# Antibody replacements against a sigma factor

The target is a sigma-70 family RNA polymerase sigma factor from Cytobacillus oceanisediminis, or possibly one domain of it.

Target sequence (residues unprefixed): MESFEQVAAQYEPMIHQIIRSLSIYKNQEEYFQIALIRLWEAWNLFDHTQGKFLTFAYTIVKQKLIDELRKTRMQKNSTCHPE

Starting antibody Fv (heavy chain H:, light chain L:, each numbered sequentially): VH: EVQLQESGPSLVKPSQTLSLTCSVTGDSVASGLWSWIRKFPGNKLEYMGYIFYKGKTTYHPSLKSRISITRDTSKNQHYLQLSSVTTEDTATYYCANGFLTYWGEGTLVTVSA VL: DIVLTQSPATLSVTPGDSVSLSCRASQSVYGYLHWYQQKSHESPRLLIKYASTLQSGIPSRFSGSGSGTDFTLSINSVETEDFGMYFCQQGNDSPRTFGGGTKLEIK

Predicted starting complex, target first:
């Protein structure tokens, strides 16, 4: 079984590509951490007998980062009601 | 086989800081995600937070001002500190790996004057 | 926070009965829903990960189904060792949250 660090190292370029494709310029380290968690979850979810992990992981990670961007936008719009 | 064991005081006075240690064997706390969970009287579970890649932490929003999760890779331990406790913090505290596959035995902490 | 609502709160059955426990999420958690068993004086034990994947070492009488917001844990032919608390947990969104639990007890 591959360790988390082995999986992270293998797919780190994919995460950076997704971050760039979404034009994420601020708080990149935070988004990178979120992506790593989703990548590891995708690794555990994926049936490695069925196909290429990269396509599966790309979809799952990108969707998560899009969701996080939308949360940040909603939080900024709600600043007069602090959480 | 990954094994986790909590240790620390079972009784803490209000306003003090609760400090717990999780000792890990069978995996390295330097790698992956390491979590703290607590179970209140009445069987309610709360995921308190975790420590992850490069020591970055994520905490439950209700605890963010009072919680600290840290680790010591040389001792293969991770730690929970919860400051300014009240009787509402009385619970059984568990440590676990990040995806909650392996849990410690749990330790009951009572906050009482 | 994503709220997980488990039903029923208590389920009284005779060994040999088949049962289903429900977990409903306040918003989609996709497939990131996990089931745990906790017996008295024990730590939680992972039963089902990612909605439907049986954890290694768990008897095949346990199964999970669902996606999105509606999830089910099924126990086919309940055994005496199955009585206890059952919790669902979502790992999709921060903070990660647990359901309120279902108590499975002997009738």

All structures and binding outcomes here are computed, and none has been checked by experiment.

## L:Y30F and L:G91L

Problem: What do L:Y30F in CDR-L1 and L:G91L in CDR-L3 do to the starting design?

Solution: Predicted binding is about the same, so the starting design remains the current lead. L:F30 rests against D67 and R70, where tyrosine only grazed D67, while L:L91 stays marginal. The pose shifts: the heavy chain gains contact with W40 and L45, but L:Y32 leaves R38 and E41, and L:N92 loses its hydrogen bond to R38. Gains and losses may cancel.

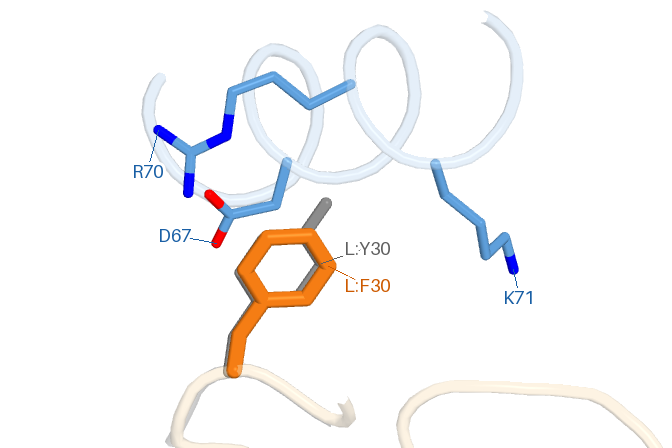
L:Y30F near D67, R70 and K71, with the old binder laid onto the new pose (old side chain gray, new orange, target residues blue). Throughout, dashed lines are the polar contacts of just the one model drawn; a bond that most other predictions lack is treated as absent in the text.

## H:G32S and L:Y32G

Problem: How does the current lead respond to H:G32S in CDR-H1 with L:Y32G in CDR-L1?

Solution: This mutant is a much poorer predicted binder and cannot be placed reliably on the target. H:G32 only brushed F4, whereas L:Y32 lay against R38 and E41. Removing that side chain may leave a gap and loosen the loop, though serine could also disturb the heavy chain.

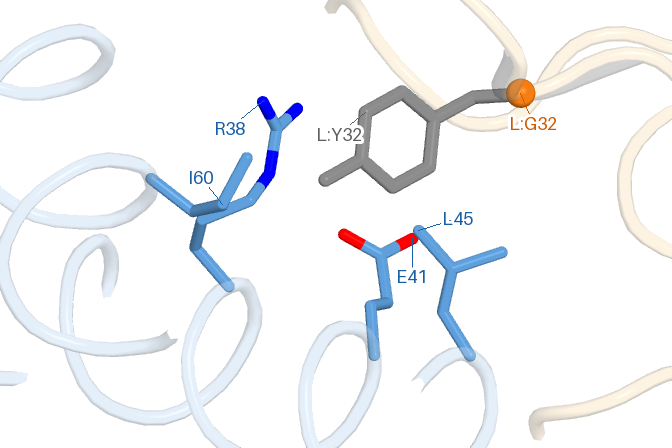
L:Y32G with R38, E41, L45 and I60, the mutant laid onto the earlier design's pose.

## H:F99R and L:D93S

Problem: What follows from H:F99R and L:D93S, one in each CDR3?

Solution: The result is a poorer predicted binder. H:F99 lay against W40 and E41; arginine keeps W40 and reaches N44, but forms no salt bridge with E41. Serine gives up the salt bridges from L:D93 to K64 and K71, merely skimming K71. These losses probably outweigh any relief from removing a negative charge near E68.

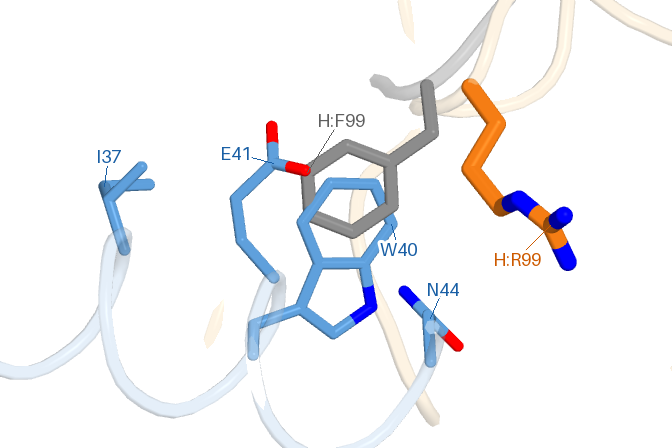
H:F99R beside I37, W40, E41 and N44.

## H:Y50N and H:F99D

Problem: How do H:Y50N in CDR-H2 and H:F99D in CDR-H3 affect predicted binding?

Solution: Together they make a poorer predicted binder. Asparagine loses the hold H:Y50 had on I37, and aspartate abandons W40 and E41 for a faint touch on N44. L:Y32 also loses E41. Small polar side chains seem ill suited to covering this largely hydrophobic stretch of helix.

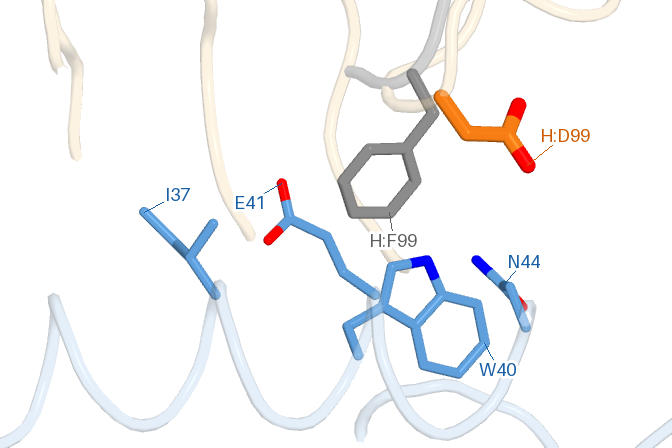
H:F99D beside I37, W40, E41 and N44.

## H:L33Y and L:N92M

Problem: What happens when H:L33Y in CDR-H1 accompanies L:N92M in CDR-L3?

Solution: A much poorer predicted binder emerges, with no dependable pose. H:L33 sat against I37, where tyrosine may be too bulky. L:N92 hydrogen-bonded to R38 and, through a backbone contact, to K64; methionine lacks its polar amide. Either replacement could be responsible.

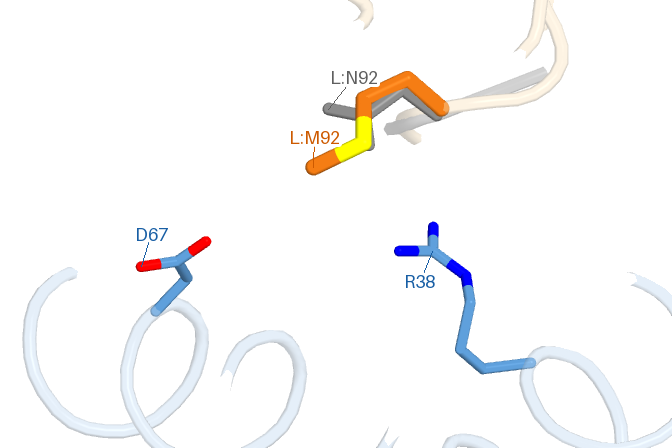
L:N92M near R38 and D67.

## L:Y30G and L:N92L

Problem: How does a mutant carrying L:Y30G and L:N92L compare with the current lead?

Solution: It is a poorer predicted binder, and its placement is uncertain. L:Y30 had little contact to lose, just a brush with D67, although glycine may make the loop more flexible. Leucine approximates the size of L:N92 but has no side-chain hydrogen-bonding group to offer R38.

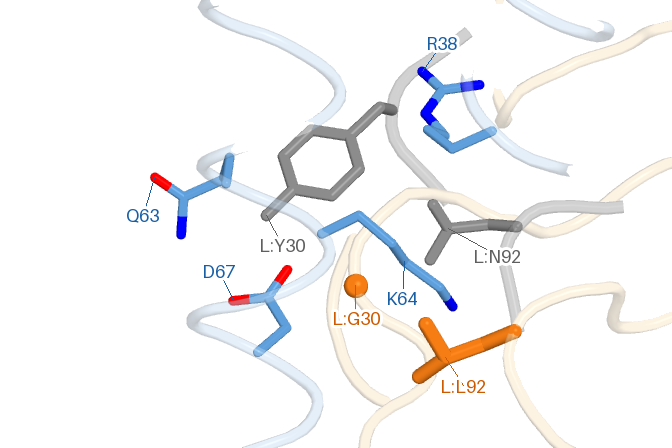
L:N92L and L:Y30G among R38, Q63, K64 and D67.

## H:F52D and L:N92D

Problem: What comes of introducing aspartates through H:F52D in CDR-H2 and L:N92D?

Solution: The mutant is a much poorer predicted binder, lacking a trustworthy pose. H:F52 covered F4, L36 and I37, a hydrophobic patch where burying a charge should be costly. L:D92 might seem suited to R38 and K64, but it adds negative charge beside L:D93. Its own effect cannot be separated out.

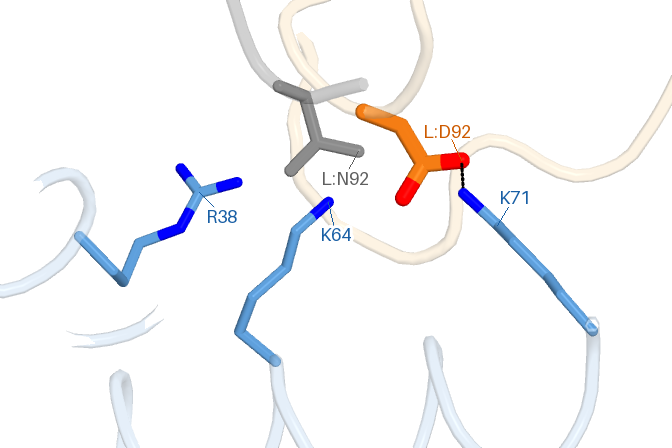
L:N92D near R38, K64 and K71.

## H:S31N and H:T101V

Problem: Where do H:S31N in CDR-H1 and H:T101V in CDR-H3 leave the design?

Solution: It is a comparable predicted binder, and neither replacement is kept. H:S31 grazed F4 and E5, while asparagine grazes only E5. Neither threonine nor valine at H:101 engages the target steadily. Modest changes at the rim appear to matter little.

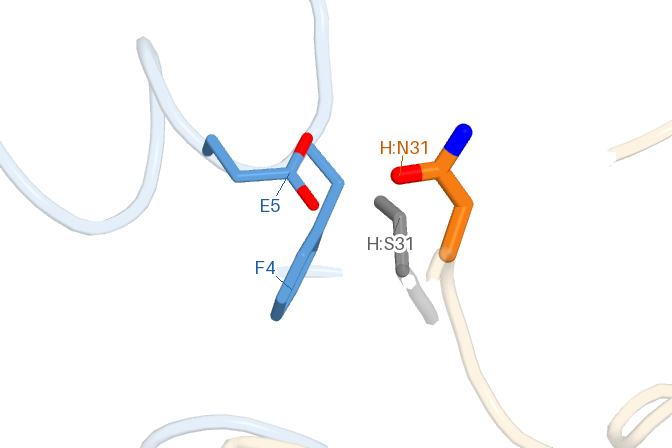
H:S31N near F4 and E5.

## H:F52Y and H:F99D

Problem: What is the effect of pairing H:F52Y with H:F99D?

Solution: This pairing gives a poorer predicted binder. Tyrosine retains L36 but exchanges F4 and I37 for Q33, perhaps because its hydroxyl favors more polar surroundings. H:D99 makes no lasting contact, forfeiting W40 and E41. Since H:F99D also appeared in an earlier weakened mutant, tyrosine cannot be blamed alone.

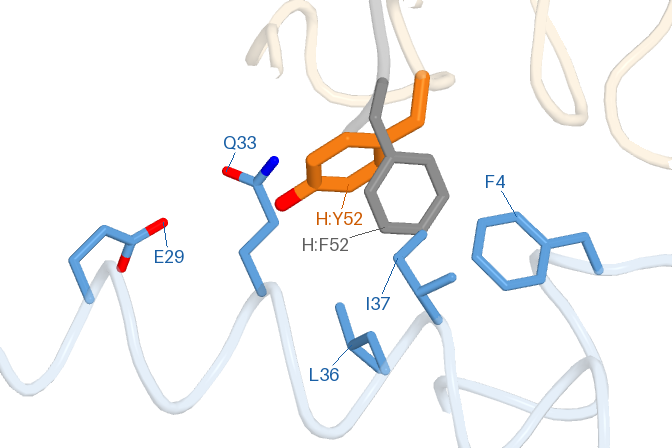
H:F52Y with F4, E29, Q33, L36 and I37.

## H:L33M and H:Y53H

Problem: How does the design fare with H:L33M in CDR-H1 and H:Y53H in CDR-H2?

Solution: It is a better predicted binder and becomes the current lead, carrying both replacements. Flexible methionine preserves leucine's contact with I37. Histidine lies against F4 and L36 as tyrosine did, and a backbone hydrogen bond now links it to Q33. Adding a polar link without sacrificing hydrophobic cover plausibly explains the gain, though neither replacement is tested alone.

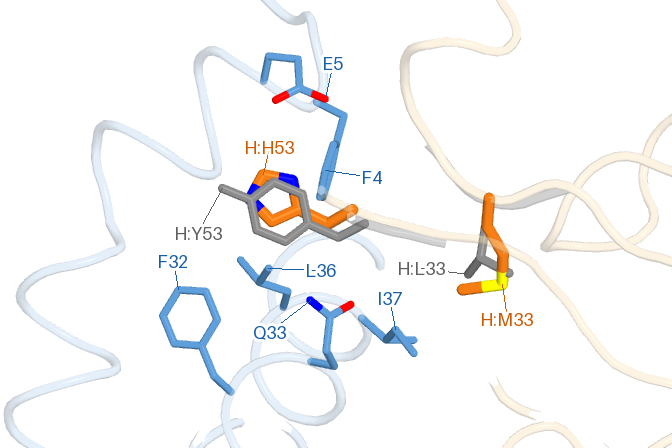
H:Y53H and H:L33M with F4, E5, F32, Q33, L36 and I37.

## H:Y50F and L:G31M

Problem: What do H:Y50F and, in CDR-L1, L:G31M do to the current lead?

Solution: Predicted binding is essentially unchanged, and the current lead stands. H:F50 still meets I37, suggesting that the hydroxyl is dispensable. L:31 stays clear of the target with either residue. H:T57 and H:T58 gain hydrogen bonds to Q33 and H:F99 reaches N44, but H:S31 loses a hydrogen bond to E5 and H:K56 leaves Q33.

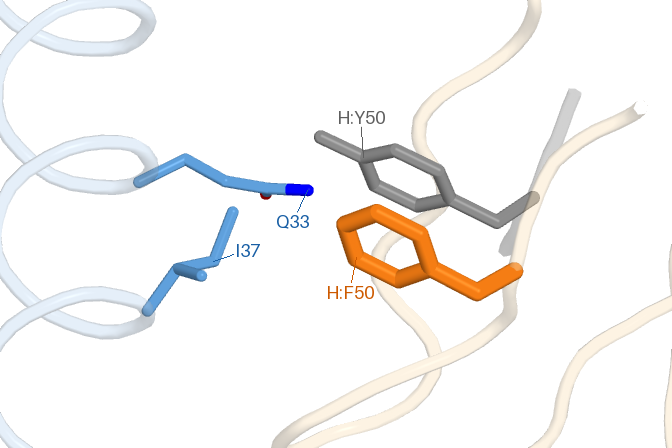
H:Y50F beside Q33 and I37.

## H:F52V and H:K56H

Problem: How does CDR-H2 take to H:F52V together with H:K56H?

Solution: The outcome is a poorer predicted binder. Valine keeps I37 but loses F4 and L36, apparently too short to span the patch. H:H56 meets Q33 as lysine did. H:H53 trades L36 for E5, and H:S31 loses its bond to E5. A new L:Y30 hydrogen bond to Q63 and an L:R96 salt bridge with E41 do not compensate.

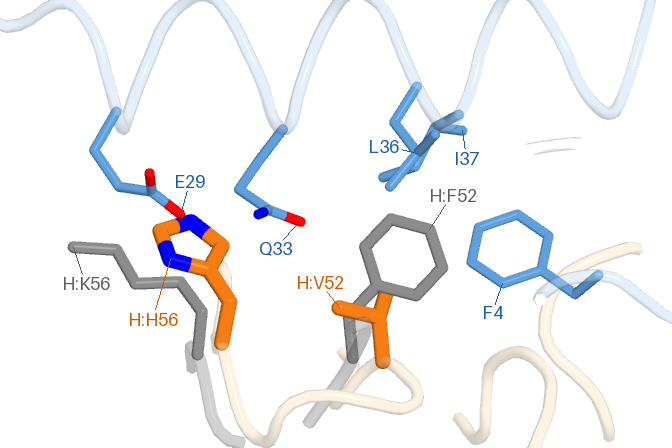
H:F52V with F4, E29, Q33, L36 and I37.

## H:F52V and L:Y32K

Problem: What if H:F52V is combined with L:Y32K?

Solution: That mutant is a much poorer predicted binder, with no credible placement. Valine again removes the ring covering F4, L36 and I37. L:Y32 lay against R38 and E41 and hydrogen-bonded to R38; lysine might pair with E41, but could be repelled by R38 and K64. Disturbing both chains' footholds may compound the damage.

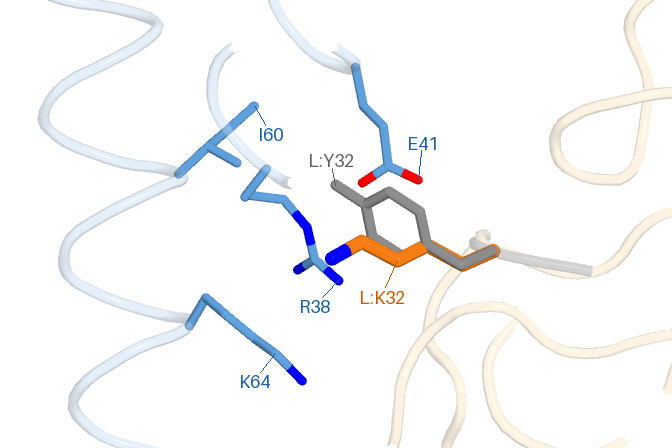
L:Y32K with R38, E41, I60 and K64, the mutant laid onto the earlier design's pose.

## L:T53S and L:R96Y

Problem: What results from L:T53S in CDR-L2 and L:R96Y in CDR-L3?

Solution: A better predicted binder results, and both replacements enter the current lead. L:53 has no sustained target contact before or after, and tyrosine at L:96 only skims I37, as arginine did. Elsewhere, L:Y50 gains a hydrogen bond to E41. The replaced residues' own contacts do not explain the improvement, which may be indirect.

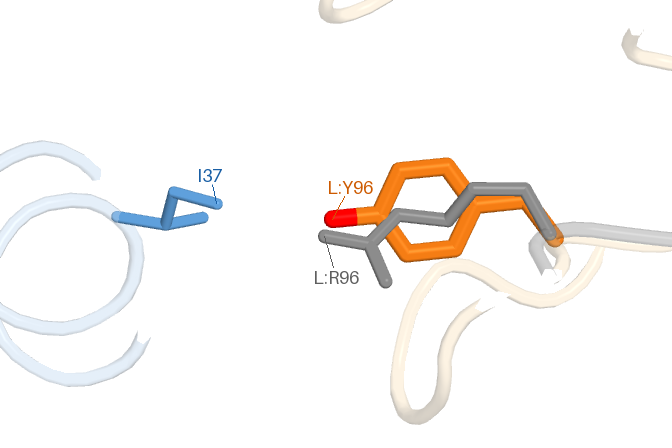
L:R96Y near I37.

## H:H53K and L:Y50R

Problem: How do H:H53K and L:Y50R, one in each CDR2, change the prediction?

Solution: They yield a much poorer predicted binder. Lysine keeps L36 but loses F4 and the backbone hydrogen bond to Q33. L:Y50 lay against E41 and L45 and hydrogen-bonded to E41; arginine merely brushes F46 and F56. L:K49 picks up L45, but flexible, charged side chains seem poor substitutes for these rings.

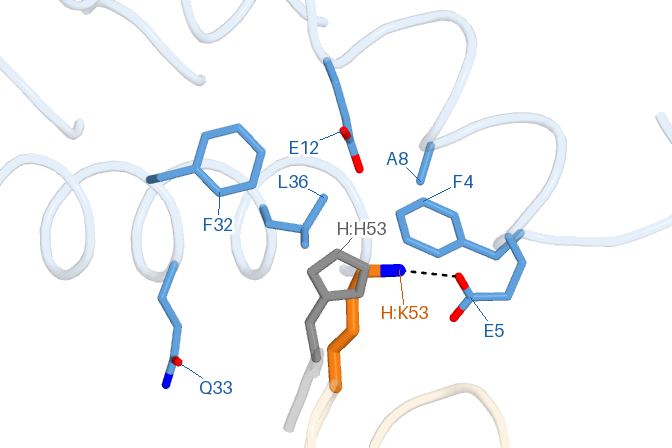
H:H53K with F4, E5, A8, E12, F32, Q33 and L36.

## H:T101Q and L:Y32V

Problem: How does the current lead fare with H:T101Q and L:Y32V?

Solution: This mutant is a better predicted binder, and both replacements are kept. Glutamine lightly touches N44, where threonine had no stable contact. Valine leaves tyrosine's partners R38 and E41 for I60, offering compact hydrophobic contact that glycine and lysine may not supply.

Meanwhile, H:M33 gains E41, H:F99 gains N44, and the H:H53 hydrogen bond to Q33 no longer involves backbone. H:K56 leaves Q33, and L:Y50 loses its bond to E41. The benefit may come from this wider rearrangement and cannot be assigned to one replacement.

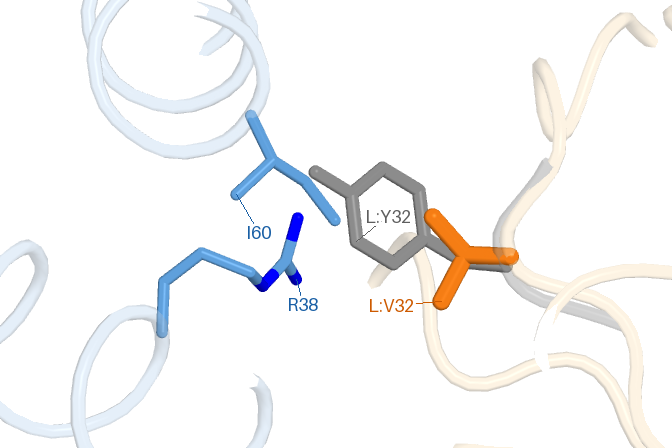
L:Y32V with R38 and I60, the old binder laid onto the new pose.

## The final design

The best design overall carries H:L33M, H:Y53H, H:T101Q, L:Y32V, L:T53S and L:R96Y. It is a much better predicted binder than the starting design, with a confidently modelled interface.

Final sequence: VH: EVQLQESGPSLVKPSQTLSLTCSVTGDSVASGMWSWIRKFPGNKLEYMGYIFHKGKTTYHPSLKSRISITRDTSKNQHYLQLSSVTTEDTATYYCANGFLQYWGEGTLVTVSA VL: DIVLTQSPATLSVTPGDSVSLSCRASQSVYGVLHWYQQKSHESPRLLIKYASSLQSGIPSRFSGSGSGTDFTLSINSVETEDFGMYFCQQGNDSPYTFGGGTKLEIK

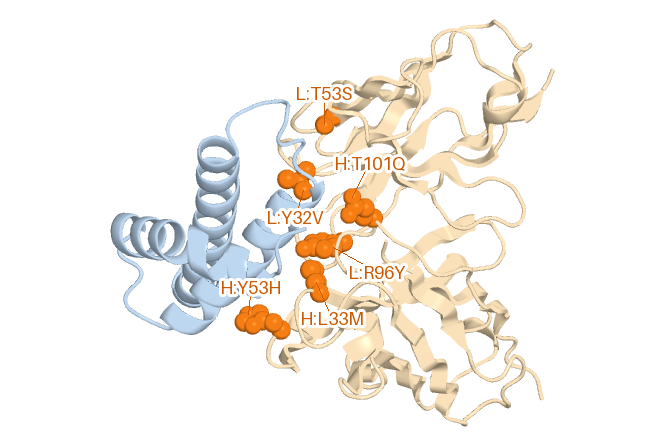
The whole final complex, with the target pale blue, the binder pale orange and side chains that differ from the start as orange spheres.

## What the predictions favor

On the heavy chain, the predictions favor hydrophobic cover for F4, L36 and I37: phenylalanine at H:52, an aromatic ring at H:50 and a flexible aliphatic side chain at H:33. Histidine at H:53 combines such cover with a hydrogen bond to Q33. Phenylalanine at H:99 spans W40, E41, N44 and L45.

On the light chain, they favor a compact hydrophobic residue at L:32 against I60, and tyrosine at L:50 against A42, L45, F56 and I60. Polar links complete the final interface: L:Y30 to D67, L:Y96 to E41, L:K49 and L:Y50 to the backbones of L45 and A42, and backbone hydrogen bonds joining L:G91 to R38 and L:N92 to R38 and K64. An acidic residue at L:93 pairs with K64 and K71, despite nearby E68.

Because replacements come in pairs, individual effects remain inferences. With that limit, the predictions argue against shrinking H:52, putting glycine or lysine at L:32, replacing L:N92, or substituting charged side chains for the rings that cover the target's hydrophobic surface.